The target was a putative thioredoxin-disulfide reductase from Rosoideae incertae sedis.

Target sequence: MGEVWDLQYRVSKRRRSMALAKVQEIVSANPVVIFSERYESYSVCVKQLFFLKLGAPYKAIDLDDESDAIEIHAALAKWTGQMRLPSVFIGGKHIGDCLKTWDLHHEGKLVPLLTEAQVACPLAQVLTESPEDEFPQPTLEKRKSLE

Starting binder sequence: GAAELREDIKKLLSMIRYFKGDSPEIMAQRAEIKAEYMAVVAGYPDDDDSDEYIAELMKVHDKAKALLSVALRARQESYNRENGLPPQ

Modelled complex:
Amino acid sequence: MGEVWDLQYRVSKRRRSMALAKVQEIVSANPVVIFSERYESYSVCVKQLFFLKLGAPYKAIDLDDESDAIEIHAALAKWTGQMRLPSVFIGGKHIGDCLKTWDLHHEGKLVPLLTEAQVACPLAQVLTESPEDEFPQPTLEKRKSLE
Amino acid sequence: GAAELREDIKKLLSMIRYFKGDSPEIMAQRAEIKAEYMAVVAGYPDDDDSDEYIAELMKVHDKAKALLSVALRARQESYNRENGLPPQ
Repeated sequence: MGEVWDLQYRVSKRRRSMALAKVQEIVSANPVVIFSERYESYSVCVKQLFFLKLGAPYKAIDLDDESDAIEIHAALAKWTGQMRLPSVFIGGKHIGDCLKTWDLHHEGKLVPLLTEAQVACPLAQVLTESPEDEFPQPTLEKRKSLE
Repeated sequence: GAAELREDIKKLLSMIRYFKGDSPEIMAQRAEIKAEYMAVVAGYPDDDDSDEYIAELMKVHDKAKALLSVALRARQESYNRENGLPPQ
């Protein structure tokens, strides 16, 4: 009984270690890597940012298609500290999830990161408005109106 | 908490604009959700973290997330039409 539990633990740990090596190899070999779930909204959204908004190529690993999905996800979470998918890498660096990647885009920082990784963004346009411009700091106005 | 939800809602809405596939109907629904967000925020103190406030913000968040899914599909369909690809 204890031998069976111990063996299962060791096999699972080995599979996670192999998955980490696989993930790190993919990340190092491709300028942009997105670990994603094929039909999940944030996964689709960040892919559209790269492809439709910027025209930037990317490598997608849809965990739905991977036999070692559980091990890959666990390895990503342990390596990056991020549990959620999508998990985005540019130039070998972990960028974050969909929301963080869009933050960088709105801040004008995403295209420079891609350029540094030698990725062209042929559809990129200069942002004329940020999320903060659309949602001004209502706290000051709210406090004045609540007097 | 409420601060994180407010940021998430704003980010979701910022992802639903400036795309060719975002129809006037989608943009009208976005405007309604934005108005609802601002009304909810105006109804609570800035530092409130009550369950009631969080529940109201979650309703807005869920609407924004649902609209994002609609917009993403519309963008894919628009791209497919422009490039002679079959609809999904």

Every structure and every effect on binding described here came from computation, not from experiment.

## Round 1: Met15 and Val41

The binder first received Met15→Phe and Val41→Gln. Met15, in helix 1, lay against the target's Cys45, Leu99 and Trp102, while Val41, in helix 2, grazed its Lys142. The variant ranked far worse than the starting design. Phe15 kept those partners and added target Cys98, and Gln41 made no lasting contact. The rigid ring may have crowded the site, though neither mutation was tested alone.

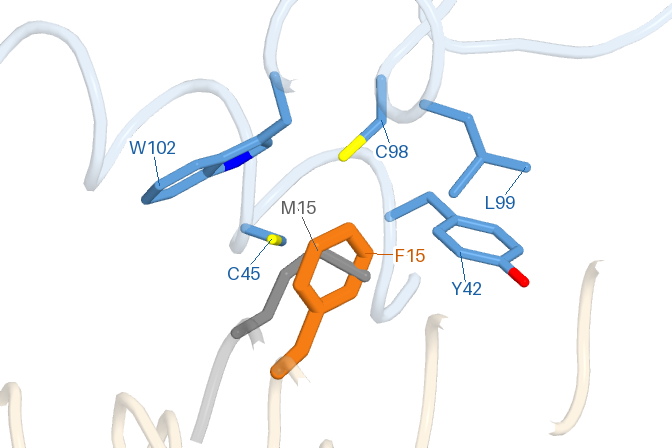
Met15→Phe, with the old side chain gray, the new one orange, and target Tyr42, Cys45, Cys98, Leu99 and Trp102 blue. In every panel, a dashed line is a polar contact in that particular model; some don't hold up in repeat predictions, and the text doesn't count them.

## Round 2: Leu13 and Tyr37

Leu13→Trp (helix 1) and Tyr37→Leu (helix 2) changed two residues resting on target Phe135. The pair was predicted to bind worse. Both replacements still touched Phe135, and Trp13 reached target Asp133, but binder Arg17 lost its salt bridges to target Glu129 and Glu134. Reshaping the Phe135 site perhaps disturbed the neighboring acidic stretch.

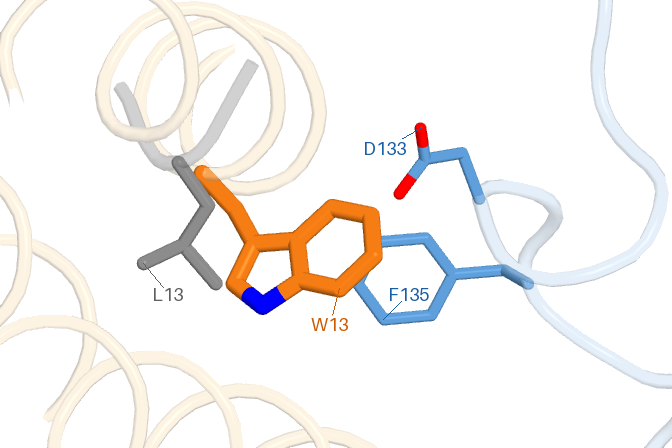
Leu13→Trp beside target Asp133 and Phe135.

## Round 3: Leu72 and Tyr79

Helix 3 took Leu72→Phe and Tyr79→Asp. Leu72 nestled among target Ser41, Val44, Cys45 and Gln48, with a backbone hydrogen bond to the last, and Tyr79 covered target Phe51 and Leu52. The result was expected to be a much weaker binder. Phe72 lost Ser41 and the hydrogen bond, while Asp79, a charged residue ill suited to a hydrophobic patch, held no steady contact.

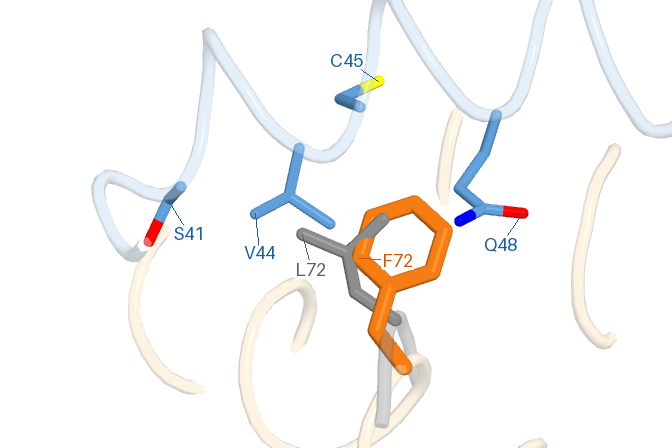
Leu72→Phe among target Ser41, Val44, Cys45 and Gln48.

## Round 4: Leu72

Leu72→Phe was next made alone, in the same four-residue site. It too ranked far worse. The same links to target Ser41 and Gln48 disappeared. This mutation was thus damaging without Asp79, probably because the ring fitted poorly where leucine had sat.

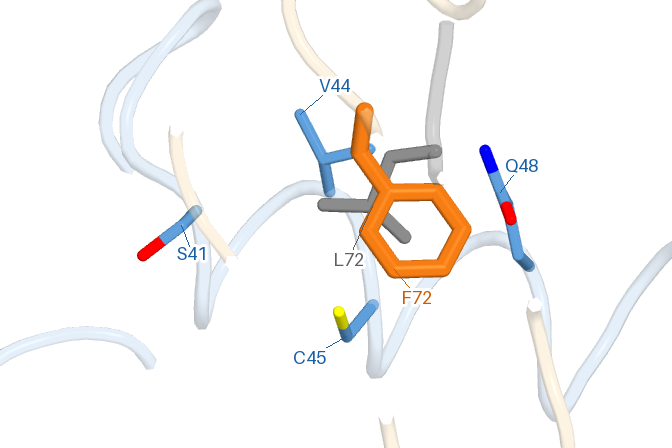
Leu72→Phe with target Ser41, Val44, Cys45 and Gln48.

## Round 5: Lys11 and Tyr79

Lys11→Arg came with Tyr79→His. Lys11, in helix 1, touched target Leu99 and formed a salt bridge with Asp103, while Tyr79 lay on target Phe51 and Leu52. This design ranked better and became the incumbent. Arg11 kept lysine's partners and added target Trp102, whereas His79 retained only Leu52. Binder Tyr18 also gained packing on target Lys53 and Trp102 and a hydrogen bond to His105. Arginine's flat, charged tip plausibly suited an acid beside an aromatic ring, but its contribution was not isolated.

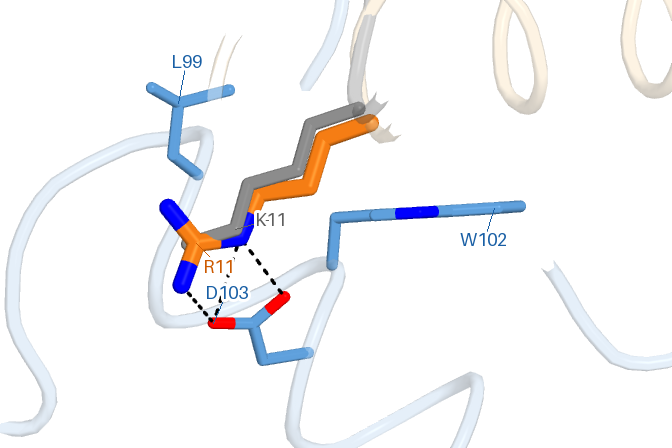
Lys11→Arg beside target Leu99, Trp102 and Asp103.

## Round 6: Leu68 and Arg75

Leu68→Asn and Arg75→Leu altered helix 3. Leu68 contacted target Tyr42 and Cys45, and Arg75 leaned on target Gln48 and Leu52, near the like charge of Lys53. The variant ranked far below the incumbent. It could not be placed reliably on the target, so the cause was unclear, although asparagine would be a poor substitute in hydrophobic packing.

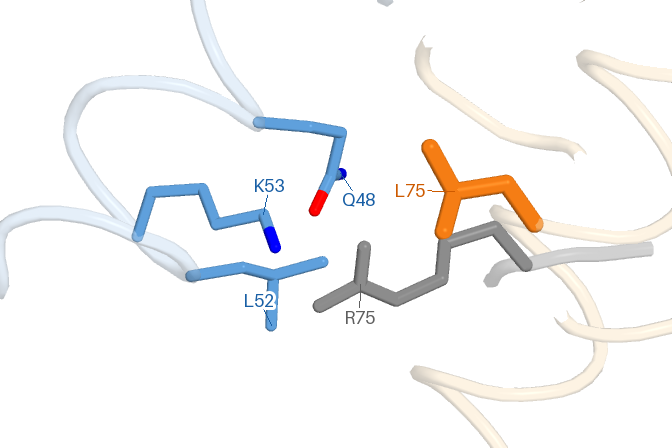
Arg75→Leu with target Gln48, Leu52 and Lys53.

## Round 7: Met15 and Phe19

In helix 1, Met15→Gly was paired with Phe19→Tyr. Met15 touched target Leu99 and Trp102, and Phe19 sat among target Cys45, Gln48, Leu49 and Lys53. Much weaker binding was predicted, and no dependable arrangement of the complex emerged. Glycine removes packing and destabilizes helices, and tyrosine's hydroxyl can be costly to bury, so either could have been responsible.

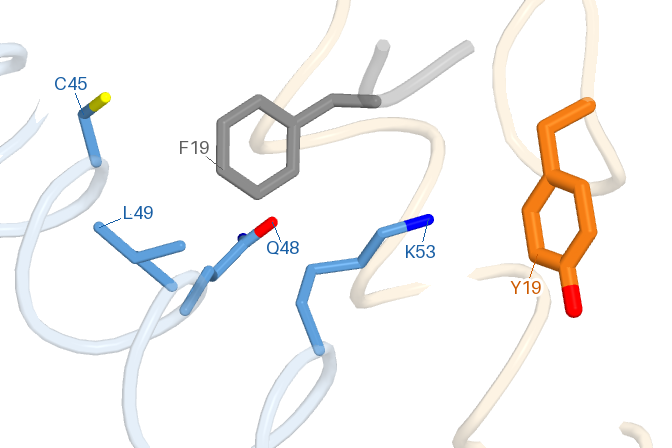
Phe19→Tyr, overlaid on the earlier design's pose, with target Cys45, Gln48, Leu49 and Lys53.

## Round 8: Met38

Met38→Tyr replaced a helix 2 residue that only brushed target Phe135. It ranked far worse. Tyr38 did settle against Phe135, but binder Tyr18 lost its packing on target Lys53 and Trp102 and its hydrogen bond to His105. Added bulk in one place may have shifted the fit elsewhere.

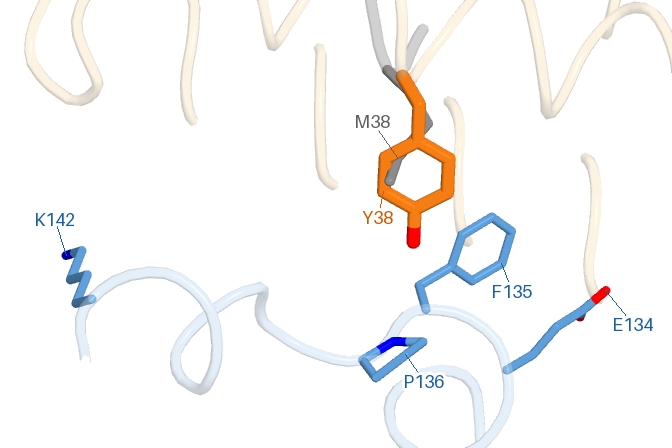
Met38→Tyr near target Glu134, Phe135, Pro136 and Lys142.

## Round 9: Tyr18

Tyr18→Thr removed a helix 1 ring that touched target Lys53, Trp102 and Leu127 and hydrogen-bonded to His105. The variant was predicted to bind far worse. Thr18 merely skimmed Lys53, and binder Phe19 slipped off target Cys45 and Leu49. In this background, the shorter residue apparently could not keep the region seated.

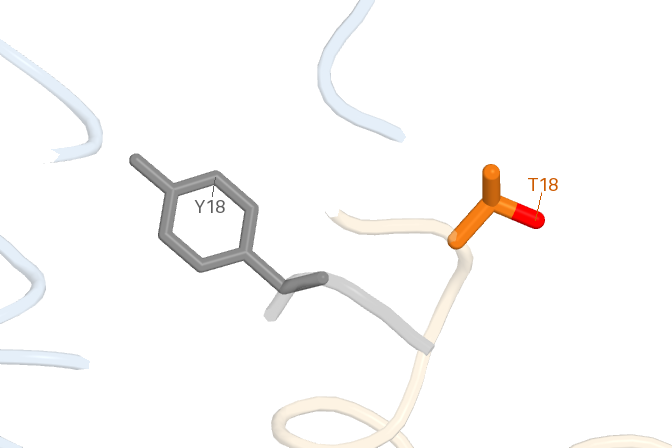
Tyr18→Thr, with the old binder superimposed on the new pose.

## Round 10: Arg17

Arg17, in helix 1, formed salt bridges with target Glu129 and Glu134 before the mutation Arg17→Thr. A much weaker binder was expected from this change. Thr17 made only a glancing contact with target Lys53, probably lacking both the length and the charge to engage the acidic stretch.

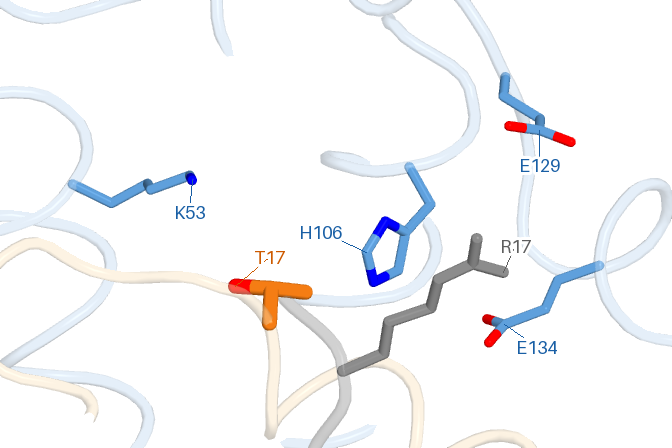
Arg17→Thr with target Lys53, His106, Glu129 and Glu134.

## Round 11: Lys20 and His79

Lys20→Gly accompanied the reversion His79→Tyr. Lys20, in helix 1, had no stable partner, and His79 touched target Leu52. The combination ranked better and was carried forward. Gly20 likewise made no lasting contact, while Tyr79 again covered both target Phe51 and Leu52. The larger ring was the likelier explanation, although an indirect effect of glycine could not be excluded.

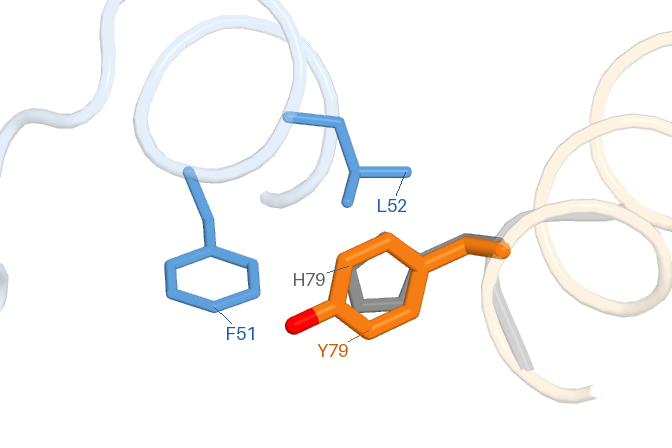
His79→Tyr beside target Phe51 and Leu52.

## Round 12: Arg75

Arg75→Ser shortened a helix 3 residue that rested on target Gln48, close to the positive Lys53. Predicted to bind better, this design became the incumbent. Ser75 hydrogen-bonded to Gln48 and presumably relieved the charge repulsion. Distant contacts also rearranged: binder Arg17 left target Glu129 and Glu134 for Ser130 and Glu132, and binder Arg30 switched its salt bridge from target Glu134 to Asp133.

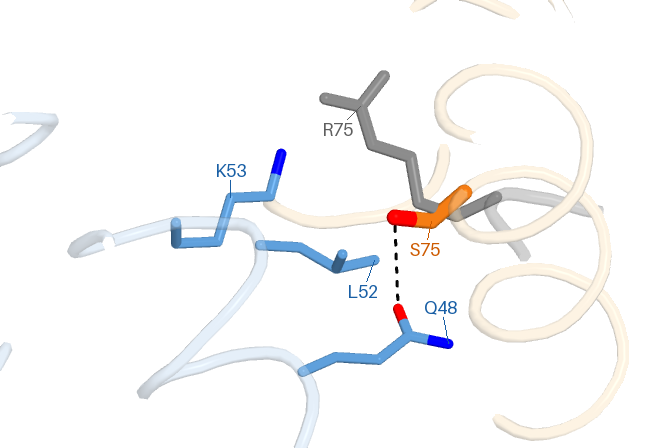
Arg75→Ser with target Gln48, Leu52 and Lys53.

## Round 13: Ser14 and Leu72

Ser14→Arg was combined with Leu72→Ser. Ser14, in helix 1, touched target Trp102, and Leu72 still occupied its site between target Ser41 and Gln48. The pair ranked far worse. Arg14 met target His106 and Asp133 instead of Trp102, Ser72 kept only target Cys45, and binder Ser75 lost its hydrogen bond. Serine probably underfilled the site, though the bulky arginine may also have hurt.

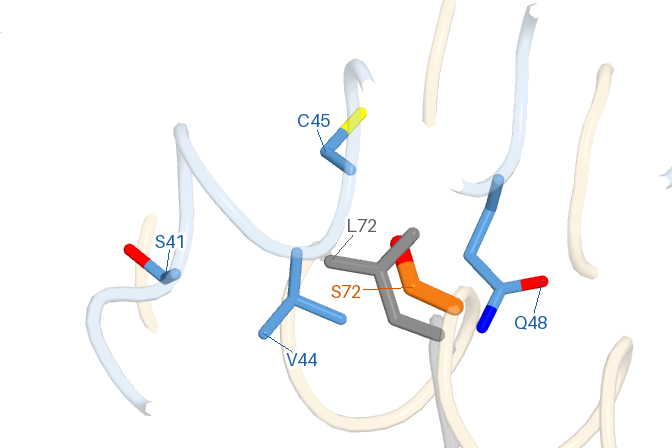
Leu72→Ser among target Ser41, Val44, Cys45 and Gln48.

## Round 14: Tyr18 and Asn83

Tyr18→Thr returned, now with Asn83→His. Tyr18 contacted target Leu49, Lys53, Trp102, His105 and Leu127, whereas Asn83, in helix 3, had no steady partner. The ranking was essentially unchanged, and the incumbent stayed. His83 found no partner either, but this time Thr18 held on to Trp102 and Lys53, including a backbone hydrogen bond to the latter. That may explain the contrast with round 9, suggesting that the need for tyrosine depended on the surrounding sequence.

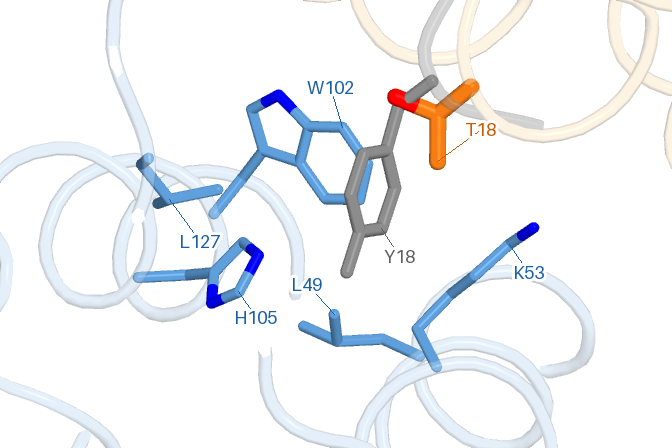
Tyr18→Thr with target Leu49, Lys53, Trp102, His105 and Leu127.

## Round 15: Leu13 and Leu72

Leu13→Asn and Leu72→Ile replaced one leucine on target Phe135 and another among target Ser41, Val44, Cys45 and Gln48. Binding was predicted to be far worse. Asn13 kept Phe135 and hydrogen-bonded to the backbone of target Asp133, but Ile72 lost Ser41, Val44 and the hydrogen bond to Gln48. Isoleucine branches closer to the backbone, so shape may have mattered, as may the added polarity at position 13.

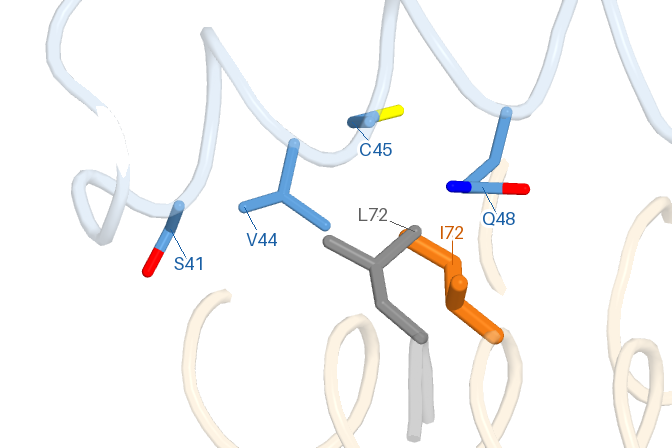
Leu72→Ile beside target Ser41, Val44, Cys45 and Gln48.

## Round 16: Leu12 and Leu72

Leu12→Phe changed a helix 1 contact with target Tyr42, and Leu72→Met revisited the site around target Cys45. This variant was expected to be a far weaker binder. Phe12 still touched Tyr42, but binder Leu68 no longer did, and binder Lys65 lost its salt bridge to target Glu40. Met72 kept the hydrogen bond to target Gln48 yet lost Ser41 and Val44. Either mutation could have loosened helix 3's fit.

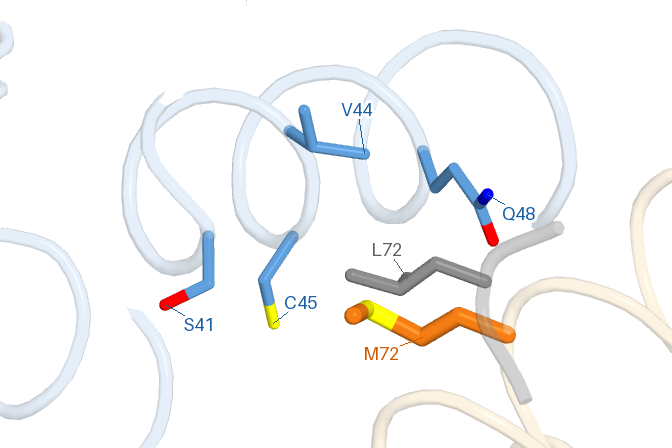
Leu72→Met with target Ser41, Val44, Cys45 and Gln48.

## The resulting design

The best design came from round 12. It carried Lys11→Arg, Lys20→Gly and Arg75→Ser, and ranked far better than the start, with a confidently predicted interface.

Final sequence: GAAELREDIKRLLSMIRYFGGDSPEIMAQRAEIKAEYMAVVAGYPDDDDSDEYIAELMKVHDKAKALLSVALRASQESYNRENGLPPQ

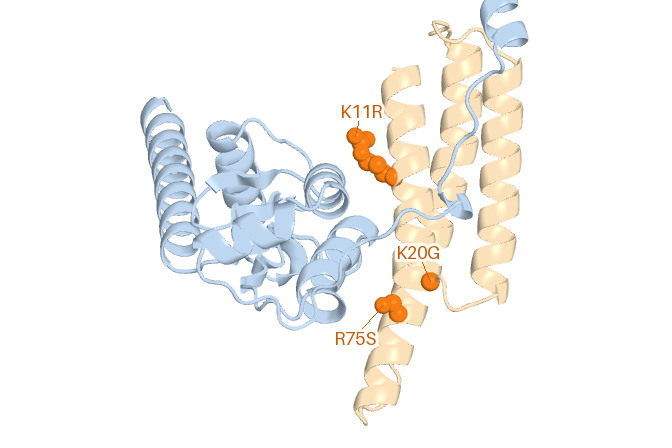
The final complex, with the target pale blue, the binder pale orange and the changed side chains as orange spheres.

On binder helix 1, the predictions favored arginine at 11 beside target Trp102 and Asp103, and a long, positive side chain at 17 for the target's acidic stretch. Met15 and Phe19 supplied hydrophobic packing, though they were changed only in double mutants. Tyr18 was the safer choice at its position, despite being replaceable in one background. Binder Leu13 and Tyr37 held target Phe135.

On helix 3, the predictions favored leucine at 72, a small, neutral hydrogen-bonding residue at 75, and probably leucine at 68 and tyrosine at 79. They argued against tyrosine at 38, phenylalanine at 72 and, by inference, positive charge at 75 near target Lys53. Every variant that replaced Leu72 ranked far worse, even when the substitute was also hydrophobic.